Interviewer: The target is a BrxA/BrxB family bacilliredoxin from the Bacteroidota/Chlorobiota group.

Target sequence: MQFGFGIGPDTSWMREELTQFGVEELKTPEDVDRAMKEYKGTMLMAINSVCGCAAGNARPGLGIALENSEAKPDHMVTVFAGQDKEATAHARAYFSEYPPSSPAFAYFVDGEIKAMIPRHRIEGRTSEDVANDLKMVFEAFGKEKEQK

Starting nanobody, numbered sequentially along the chain: QVQLVESGGGLVQAGGSLRLSCAASGNISKLILVGWYRQTPGSQRELVATILLINGKPAGNTNYVDSVKGRFTISGDNAKNTVYLQMSSLKPEDTAVYYCNLDRLRPSPGEEYEYWGQGTQVTVSS

The predicted pose of the binder on its target:
């Protein structure tokens, strides 16, 4: 029971809940730079967290949105707040005008942030509510990438 | 700051209609997500419908909870800074306090993210 004093709990299942959807983990600043600079089109970044609202709402909400939306992002990536700290801080530097928030979703078109779904829209809501928000963002900005 | 004022609630017989209005005072430019929620005593607020707006204009599809699909329509009027919920074919289970919520998805420095109205009562008699 006292296994791992000074060692955090195993978070692998929290990562797998996203990677099962094809979400790519960005574990280093270099991973973040590659995604931000090279992934063209639409990109969703999930800011993952160990908290209960990430487990109950954010990660399941993404699953529901992907199952029910025709306008999926071209790329899906994640940084794990509190676990992959350097990667998370590096990603946040790309959209520093937004207050830090986790769990959260950031949505980009051609490297430019278009929307942030922050913690307060995840905590105290349902996974279906989160999915609706994501679906609306996917659909609104999926068409924008086809505009000049 | 933004203030939200709901109106249009009241008592209506089952099968009837009501139109709720949520008027926003203040700057609602940029990307906002506006929703109607409802709450009965002893329960959490439940999502009813949402609409995504860019500078007051619809930017994507609307979304509805399953229990109101085909009966309720959310819409916006950017000239009046107002979002509507047209409720038709009302049922006693639609009885609740209805709240308007506005959330900025791209706040500028110093802006708050989220605003709630004070609610308007809808009562559907059987």
């Amino acid at each position: 029971m006292q296994f791992g004093f000074g060692i955090g709990p195993d978070t692998s299942w929290m990562r797998e809940e996203l990677t099962q959807f094809g979400v790519e983990e960005l574990k280093t600043p270099e991973d973040v730079d590659r995604a931000m600079k090279e992934y063209k089109g639409t990109m969703l970044m999930a800011i993952n967290s160990v908290c209960g609202c990430a487990a109950g709402n954010a990660r399941p909400g993404l699953g529901i949105a992907l199952e029910n939306s025709e306008a999926k992002p071209d790329h899906m990536v994640t940084v794990f707040a509190g676990q992959d700290k350097e990667a998370t801080a590096h990603a946040r530097a790309y959209f520093s005008e937004y207050p830090p928030s986790s769990p959260a979703f950031a949505y980009f078109v051609d490297g430019e942030i278009k929307a942030m779904i922050p913690r307060h829209r995840i905590e105290g809501r349902t996974s279906e509510d989160v999915a609706n928000d994501l679906k609306m963002v996917f659909e609104a900005f999926g068409k924008e990438k086809e505009q000049k | 700051q933004v203030q939200l004022v709901e109106s249009g609630g009241g008592l209506v017989q089952a099968g009837g209609s009501l139109r709720l209005s949520c008027a926003a005072s203040g700057n609602i430019s940029k990307l906002i997500l506006v929703g109607w929620y409802r709450q009965t005593p002893g329960s959490q607020r439940e999502l009813v419908a949402t609409i995504l707006l860019i500078n007051g204009k619809p930017a994507g599809n609307t979304n509805y909870v399953d229990s109101v699909k085909g009966r309720f329509t959310i819409s916006g009027d950017n000239a009046k800074n107002t979002v509507y919920l047209q409720m038709s074919s009302l049922k006693p289970e639609d009885t609740a306090v209805y709240y308007c919520n506005l959330d900025r998805l791209r706040p500028s420095p110093g802006e708050e993210y989220e605003y709630w109205g004070q609610g308007t009562q809808v009562t559907v008699s059987s």

Designer: The structures and binding effects, however plausible, are computed rather than measured.

Interviewer: What does L33M do in the nanobody's CDR1?

Designer: It is predicted to strengthen binding. Leucine rests against the target's R121 and M136, and methionine keeps both while also reaching D133. Its longer, flexible chain probably fits this helical surface better. The mutant becomes the incumbent, the design to beat.

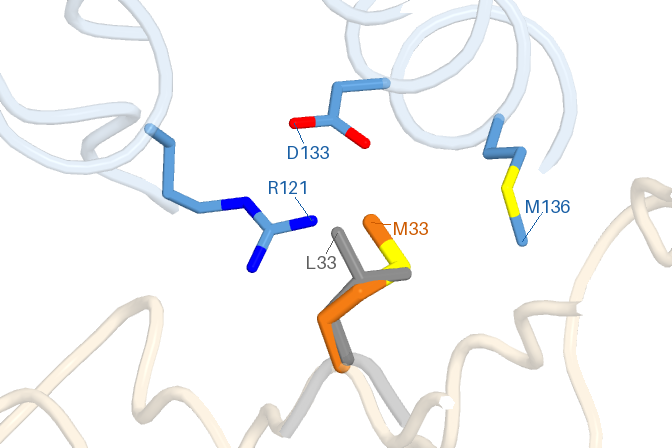
L33M beside target R121, D133 and M136, with the old side chain gray, the new one orange and target residues blue. Only one of the repeated predictions is pictured each time, with dashes for its possible hydrogen bonds; the description keeps to bonds found in a majority of the models.

Interviewer: And M33K/D103H/R106Y/Y113R?

Designer: Predicted binding is far weaker, so the incumbent stays. The model finds no reliable placement for the mutant. In the incumbent, CDR3's D103 forms a salt bridge with target R121 and a hydrogen bond with target H120. Removing that acid and putting lysine near the same arginine could be costly, but no substitution is tested alone.

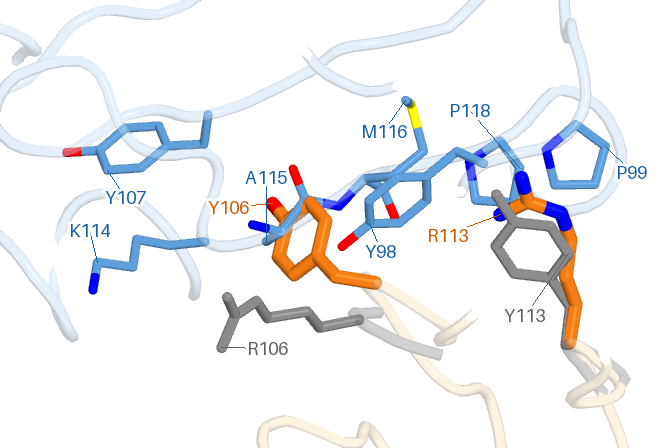
R106Y and Y113R laid onto the earlier pose, near target Y98, P99, K114 and P118.

Interviewer: What about L105V, in CDR3?

Designer: This is predicted to diminish binding sharply and is dropped. L105 makes a backbone-to-backbone hydrogen bond with M116 on a target strand, whereas the mutant has no dependable pose. Valine has the same backbone groups, so I infer that leucine's side chain helps seat the loop.

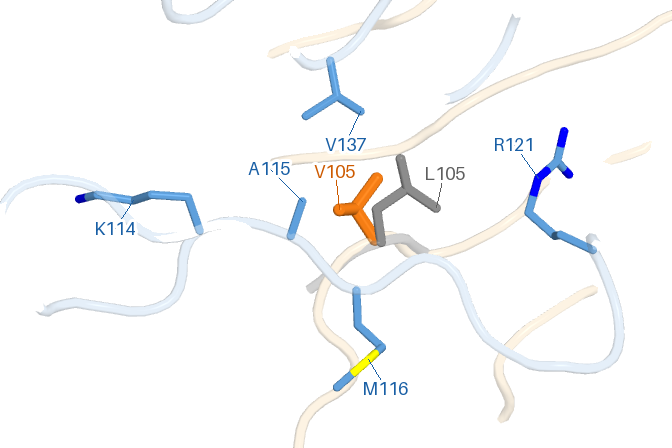
L105V laid onto the earlier pose, near target K114, A115, M116 and V137.

Interviewer: How does I54T/L105S/R106L/P109E fare?

Designer: By the model, it is much less likely to bind, and it is discarded. No convincing complex emerges. The binder's I54 and P109 only graze the target, while R106 hydrogen-bonds to the backbone of target I113. Losing L105 is a plausible culprit, though the other changes may contribute.

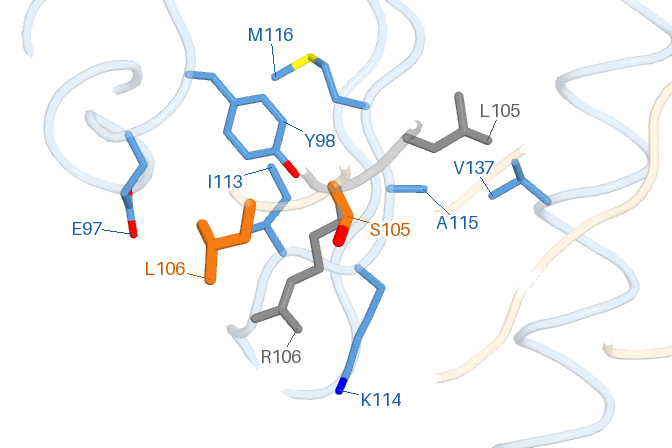
R106L and L105S near target I113, K114, A115 and M116.

Interviewer: What happens with R106G?

Designer: Predicted binding is essentially unchanged, and the incumbent holds. Arginine's hydrogen bond to target I113 and its packing on K114 give way to a faint touch on Y98. Elsewhere, binder A59 gains contact with target A140, while binder M33 loses target R121. The arginine appears dispensable.

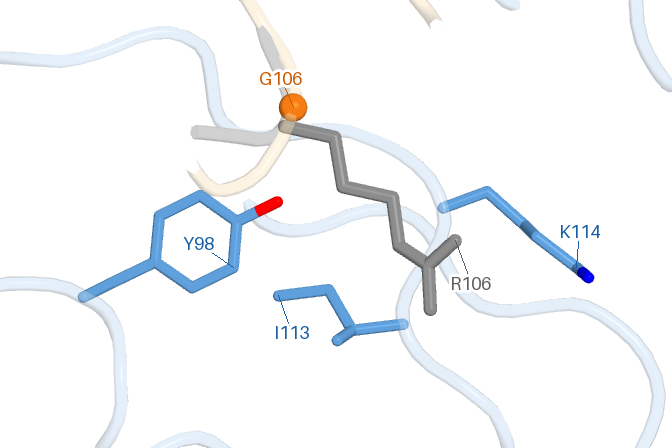
R106G beside target Y98, I113 and K114.

Interviewer: And I32F/M33P/Y113D/E114D?

Designer: That mutant is predicted to weaken binding greatly and is set aside. Its position on the target is uncertain. It replaces the helpful M33 with proline, which constrains the backbone, and removes the Y113 ring from target P99, P118 and H120. It also shortens E114, which pairs with target R125, and enlarges residue 32, which has no steady contact. I cannot divide the blame.

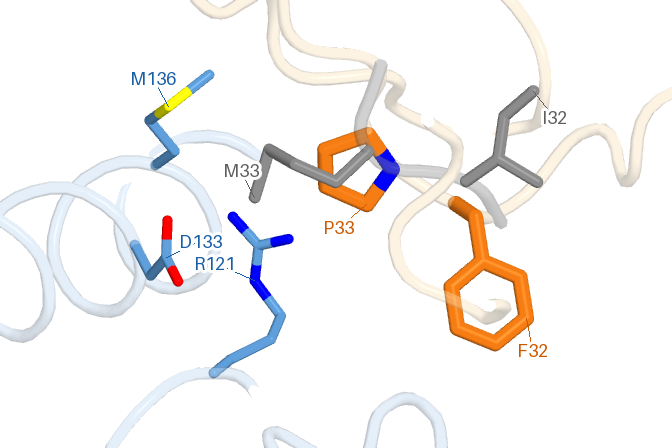
M33P and I32F laid onto the earlier pose, near target R121, D133 and M136.

Interviewer: What does I54R do in CDR2?

Designer: It is predicted to boost binding and joins M33 in the new incumbent. Isoleucine only brushes target A140 and F141. Arginine lies against F141 and forms a salt bridge with target E144. A long chain with a charged tip seems suited to an aromatic ring with an acid nearby.

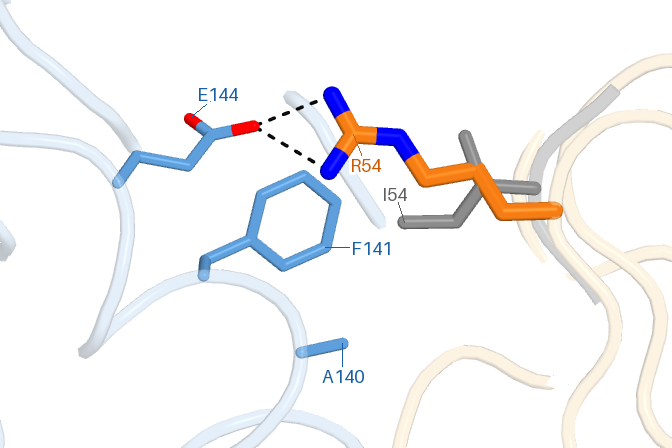
I54R beside target A140, F141 and E144.

Interviewer: And I51M, in the same loop?

Designer: Predicted binding is weaker, so I51 stays. Either residue makes only marginal contact with target M136, but the neighboring binder T50 loses its packing there. Position 51 may matter mainly by supporting the loop's shape.

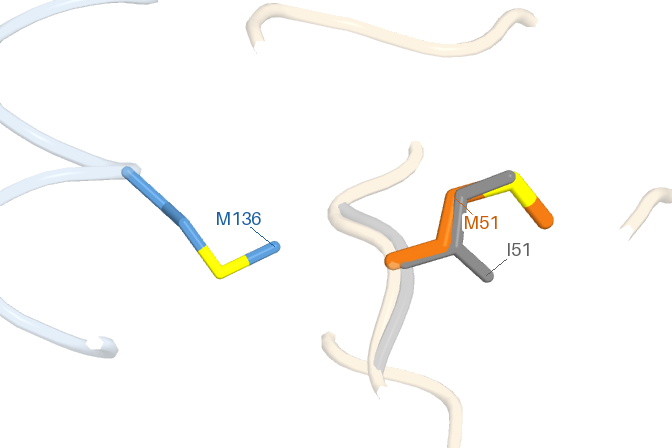
I51M beside target M136.

Interviewer: What comes of E114W in CDR3?

Designer: The mutant is less likely to bind, by the model, and is not kept. Tryptophan still meets target H120 but cannot reproduce glutamate's salt bridge to R125. Hydrogen bonds from the binder's framework also disappear, Y37 to target R125 and N63 to target N132. Lost charge pairing or added bulk could be responsible.

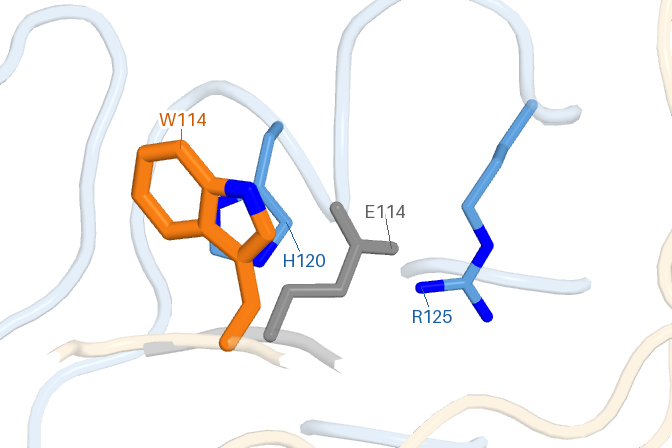
E114W beside target H120 and R125.

Interviewer: What about L105D?

Designer: It is predicted to weaken binding severely, leaving the incumbent in place. The pairing with target M116 gives way to an unresolved pose. Charge could be unwelcome here, but nonpolar valine fares badly too, so leucine's size and shape are the likelier common explanation.

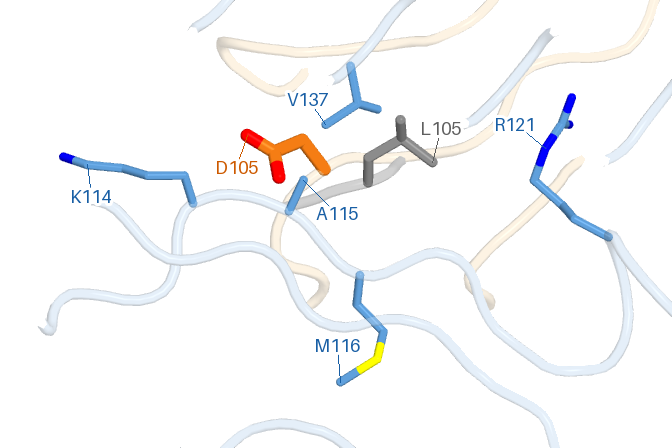
L105D laid onto the earlier pose, near target K114, A115, M116 and V137.

Interviewer: And T50L/R106H?

Designer: Predicted binding is stronger, and both substitutions enter the incumbent. Leucine sits on target M136, as threonine does. Histidine packs against target Y98 and K114, and its hydrogen bond goes to the backbone of K114, where arginine's goes to I113. That ring may fit the strand's edge better, but neither change is isolated. The framework hydrogen bonds from Y37 and N63 vanish here too, so they seem inessential.

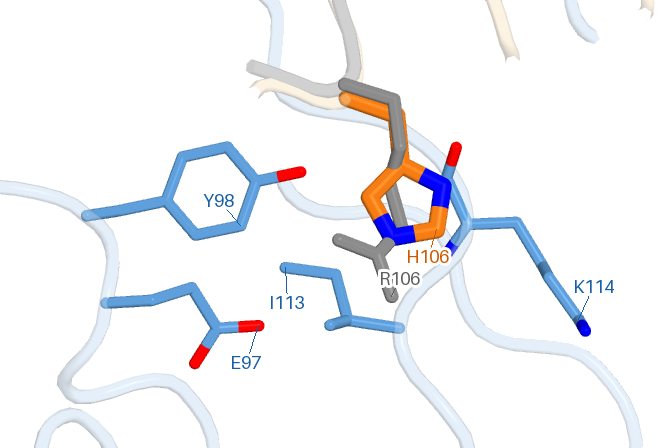
R106H beside target E97, Y98, I113 and K114.

Interviewer: How does D103L/P107W/Y113A/E114P compare?

Designer: It is predicted to diminish binding and is passed over. Tryptophan spreads across target Y98, P99, M116 and P118, and proline keeps contact with H120. However, L103 gives up the salt bridge to target R121 and the hydrogen bond to H120, and A113 has no steady contact. Some contacts appear elsewhere, but binder L31, M33 and R54 lose target A115, M136 and F141, respectively. The new packing apparently cannot offset these losses.

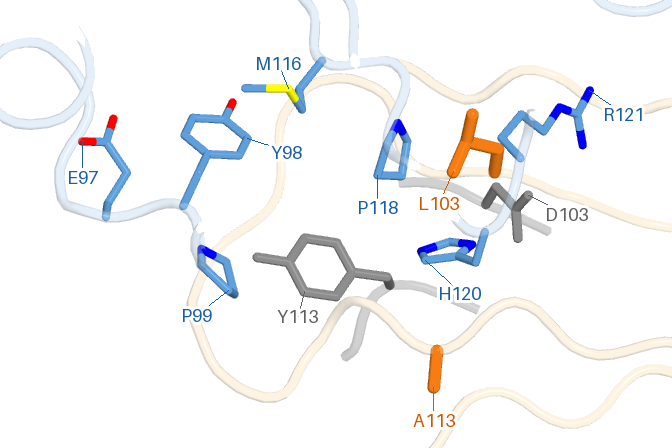
D103L and Y113A near target P99, P118, H120 and R121.

Interviewer: And I51L/R54Y/L105A/E114Y?

Designer: The model makes it far less likely to bind, so nothing carries forward. There is no trustworthy pose to inspect. The substitutions remove the charges at binder positions 54 and 114, alter 51 and shorten L105. Each position has already proved sensitive on its own, so several changes may contribute.

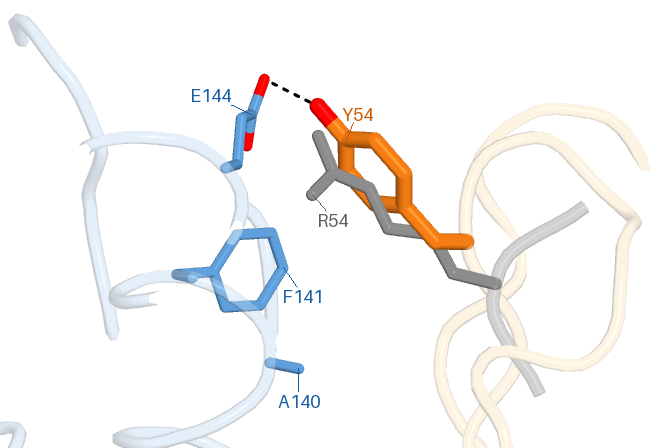
R54Y beside target A140, F141 and E144.

Interviewer: What does L31M/L50T/L52F/H106K give?

Designer: Much weaker predicted binding, and the incumbent stands. The model cannot settle on a complex. In the incumbent, L31 lies on target A115 and F141, L50 and L52 on M136, and H106 on Y98 and K114. Phenylalanine might crowd M136, or the new lysine might repel target K114, but the contacts do not decide it.

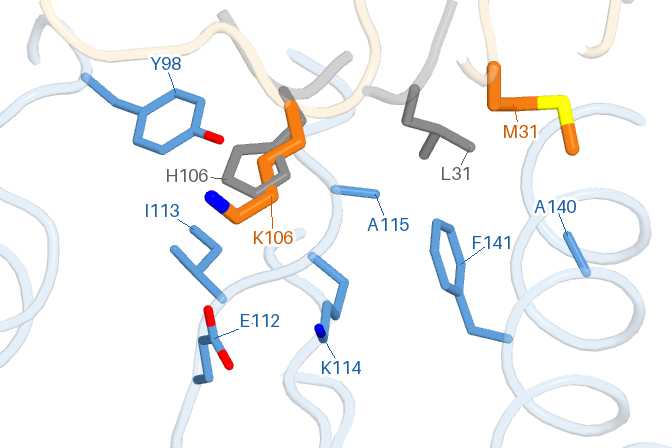
H106K and L31M near target Y98, K114, A115 and F141.

Interviewer: And L31V/I32A/L50T/Y113K?

Designer: This is predicted to strengthen binding and becomes the incumbent. Valine keeps target F141 but loses A115, and lysine keeps H120 but loses P99. The restored T50 still meets target M136, and residue 32 still has no steady contact. Binder L52 and R54 gain packing on target A140, while H106 loses its hydrogen bond. Smaller CDR1 side chains may let CDR2 settle against the helix, though no single substitution can take the credit.

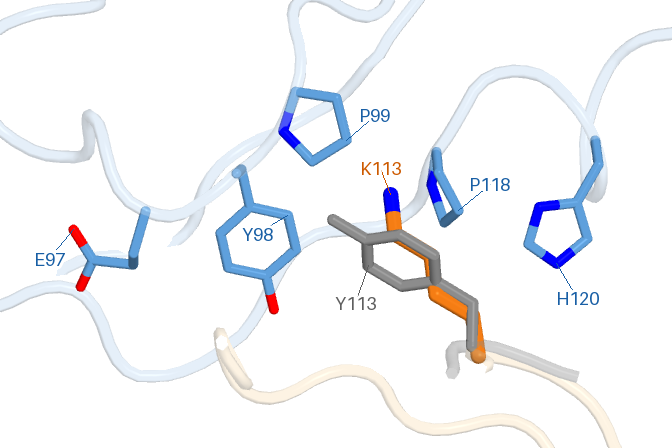
Y113K near target Y98, P99, P118 and H120.

Interviewer: Which design is best overall?

Designer: That mutant, which differs from the start by L31V/I32A/L33M/I54R/R106H/Y113K. Its predicted binding is far stronger than the starting nanobody's, and its interface is modelled with confidence.

Its sequence is: QVQLVESGGGLVQAGGSLRLSCAASGNISKVAMVGWYRQTPGSQRELVATILLRNGKPAGNTNYVDSVKGRFTISGDNAKNTVYLQMSSLKPEDTAVYYCNLDRLHPSPGEEKEYWGQGTQVTVSS

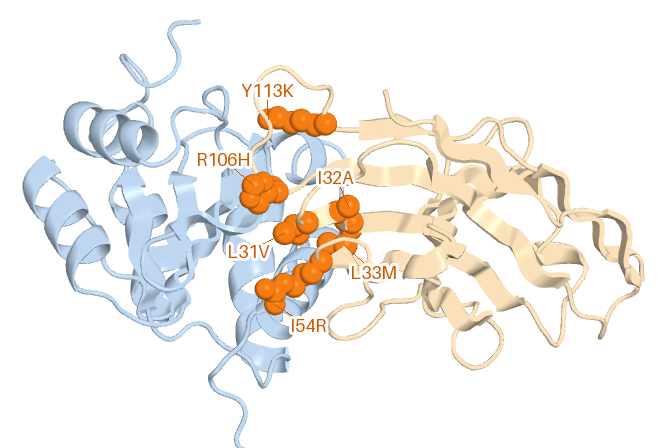
The final complex, with the target pale blue, the binder pale orange and side chains that differ from the start shown as orange spheres.

Interviewer: What does this target want from a binder?

Designer: The predictions favor a CDR3 anchored by leucine at 105, whose backbone pairs with target M116, and aspartate at 103, facing target H120 and R121. The evidence for leucine is firmer, since D103 only changes alongside other residues.

They also favor covering target M136 with a flexible methionine at binder position 33, leucine at 52, and threonine or leucine at 50. A modest nonpolar residue at 31 suits target F141. So does arginine at 54, which in the final model packs there and hydrogen-bonds to the backbone of target A140, without its earlier salt bridge. Binder positions 106 and 113 allow more variety, with histidine against target K114 and lysine against H120 in the best design.

The predictions argue against replacing L105, putting methionine at 51 or tryptophan at 114, and trading D103's polar interactions for more hydrophobic packing.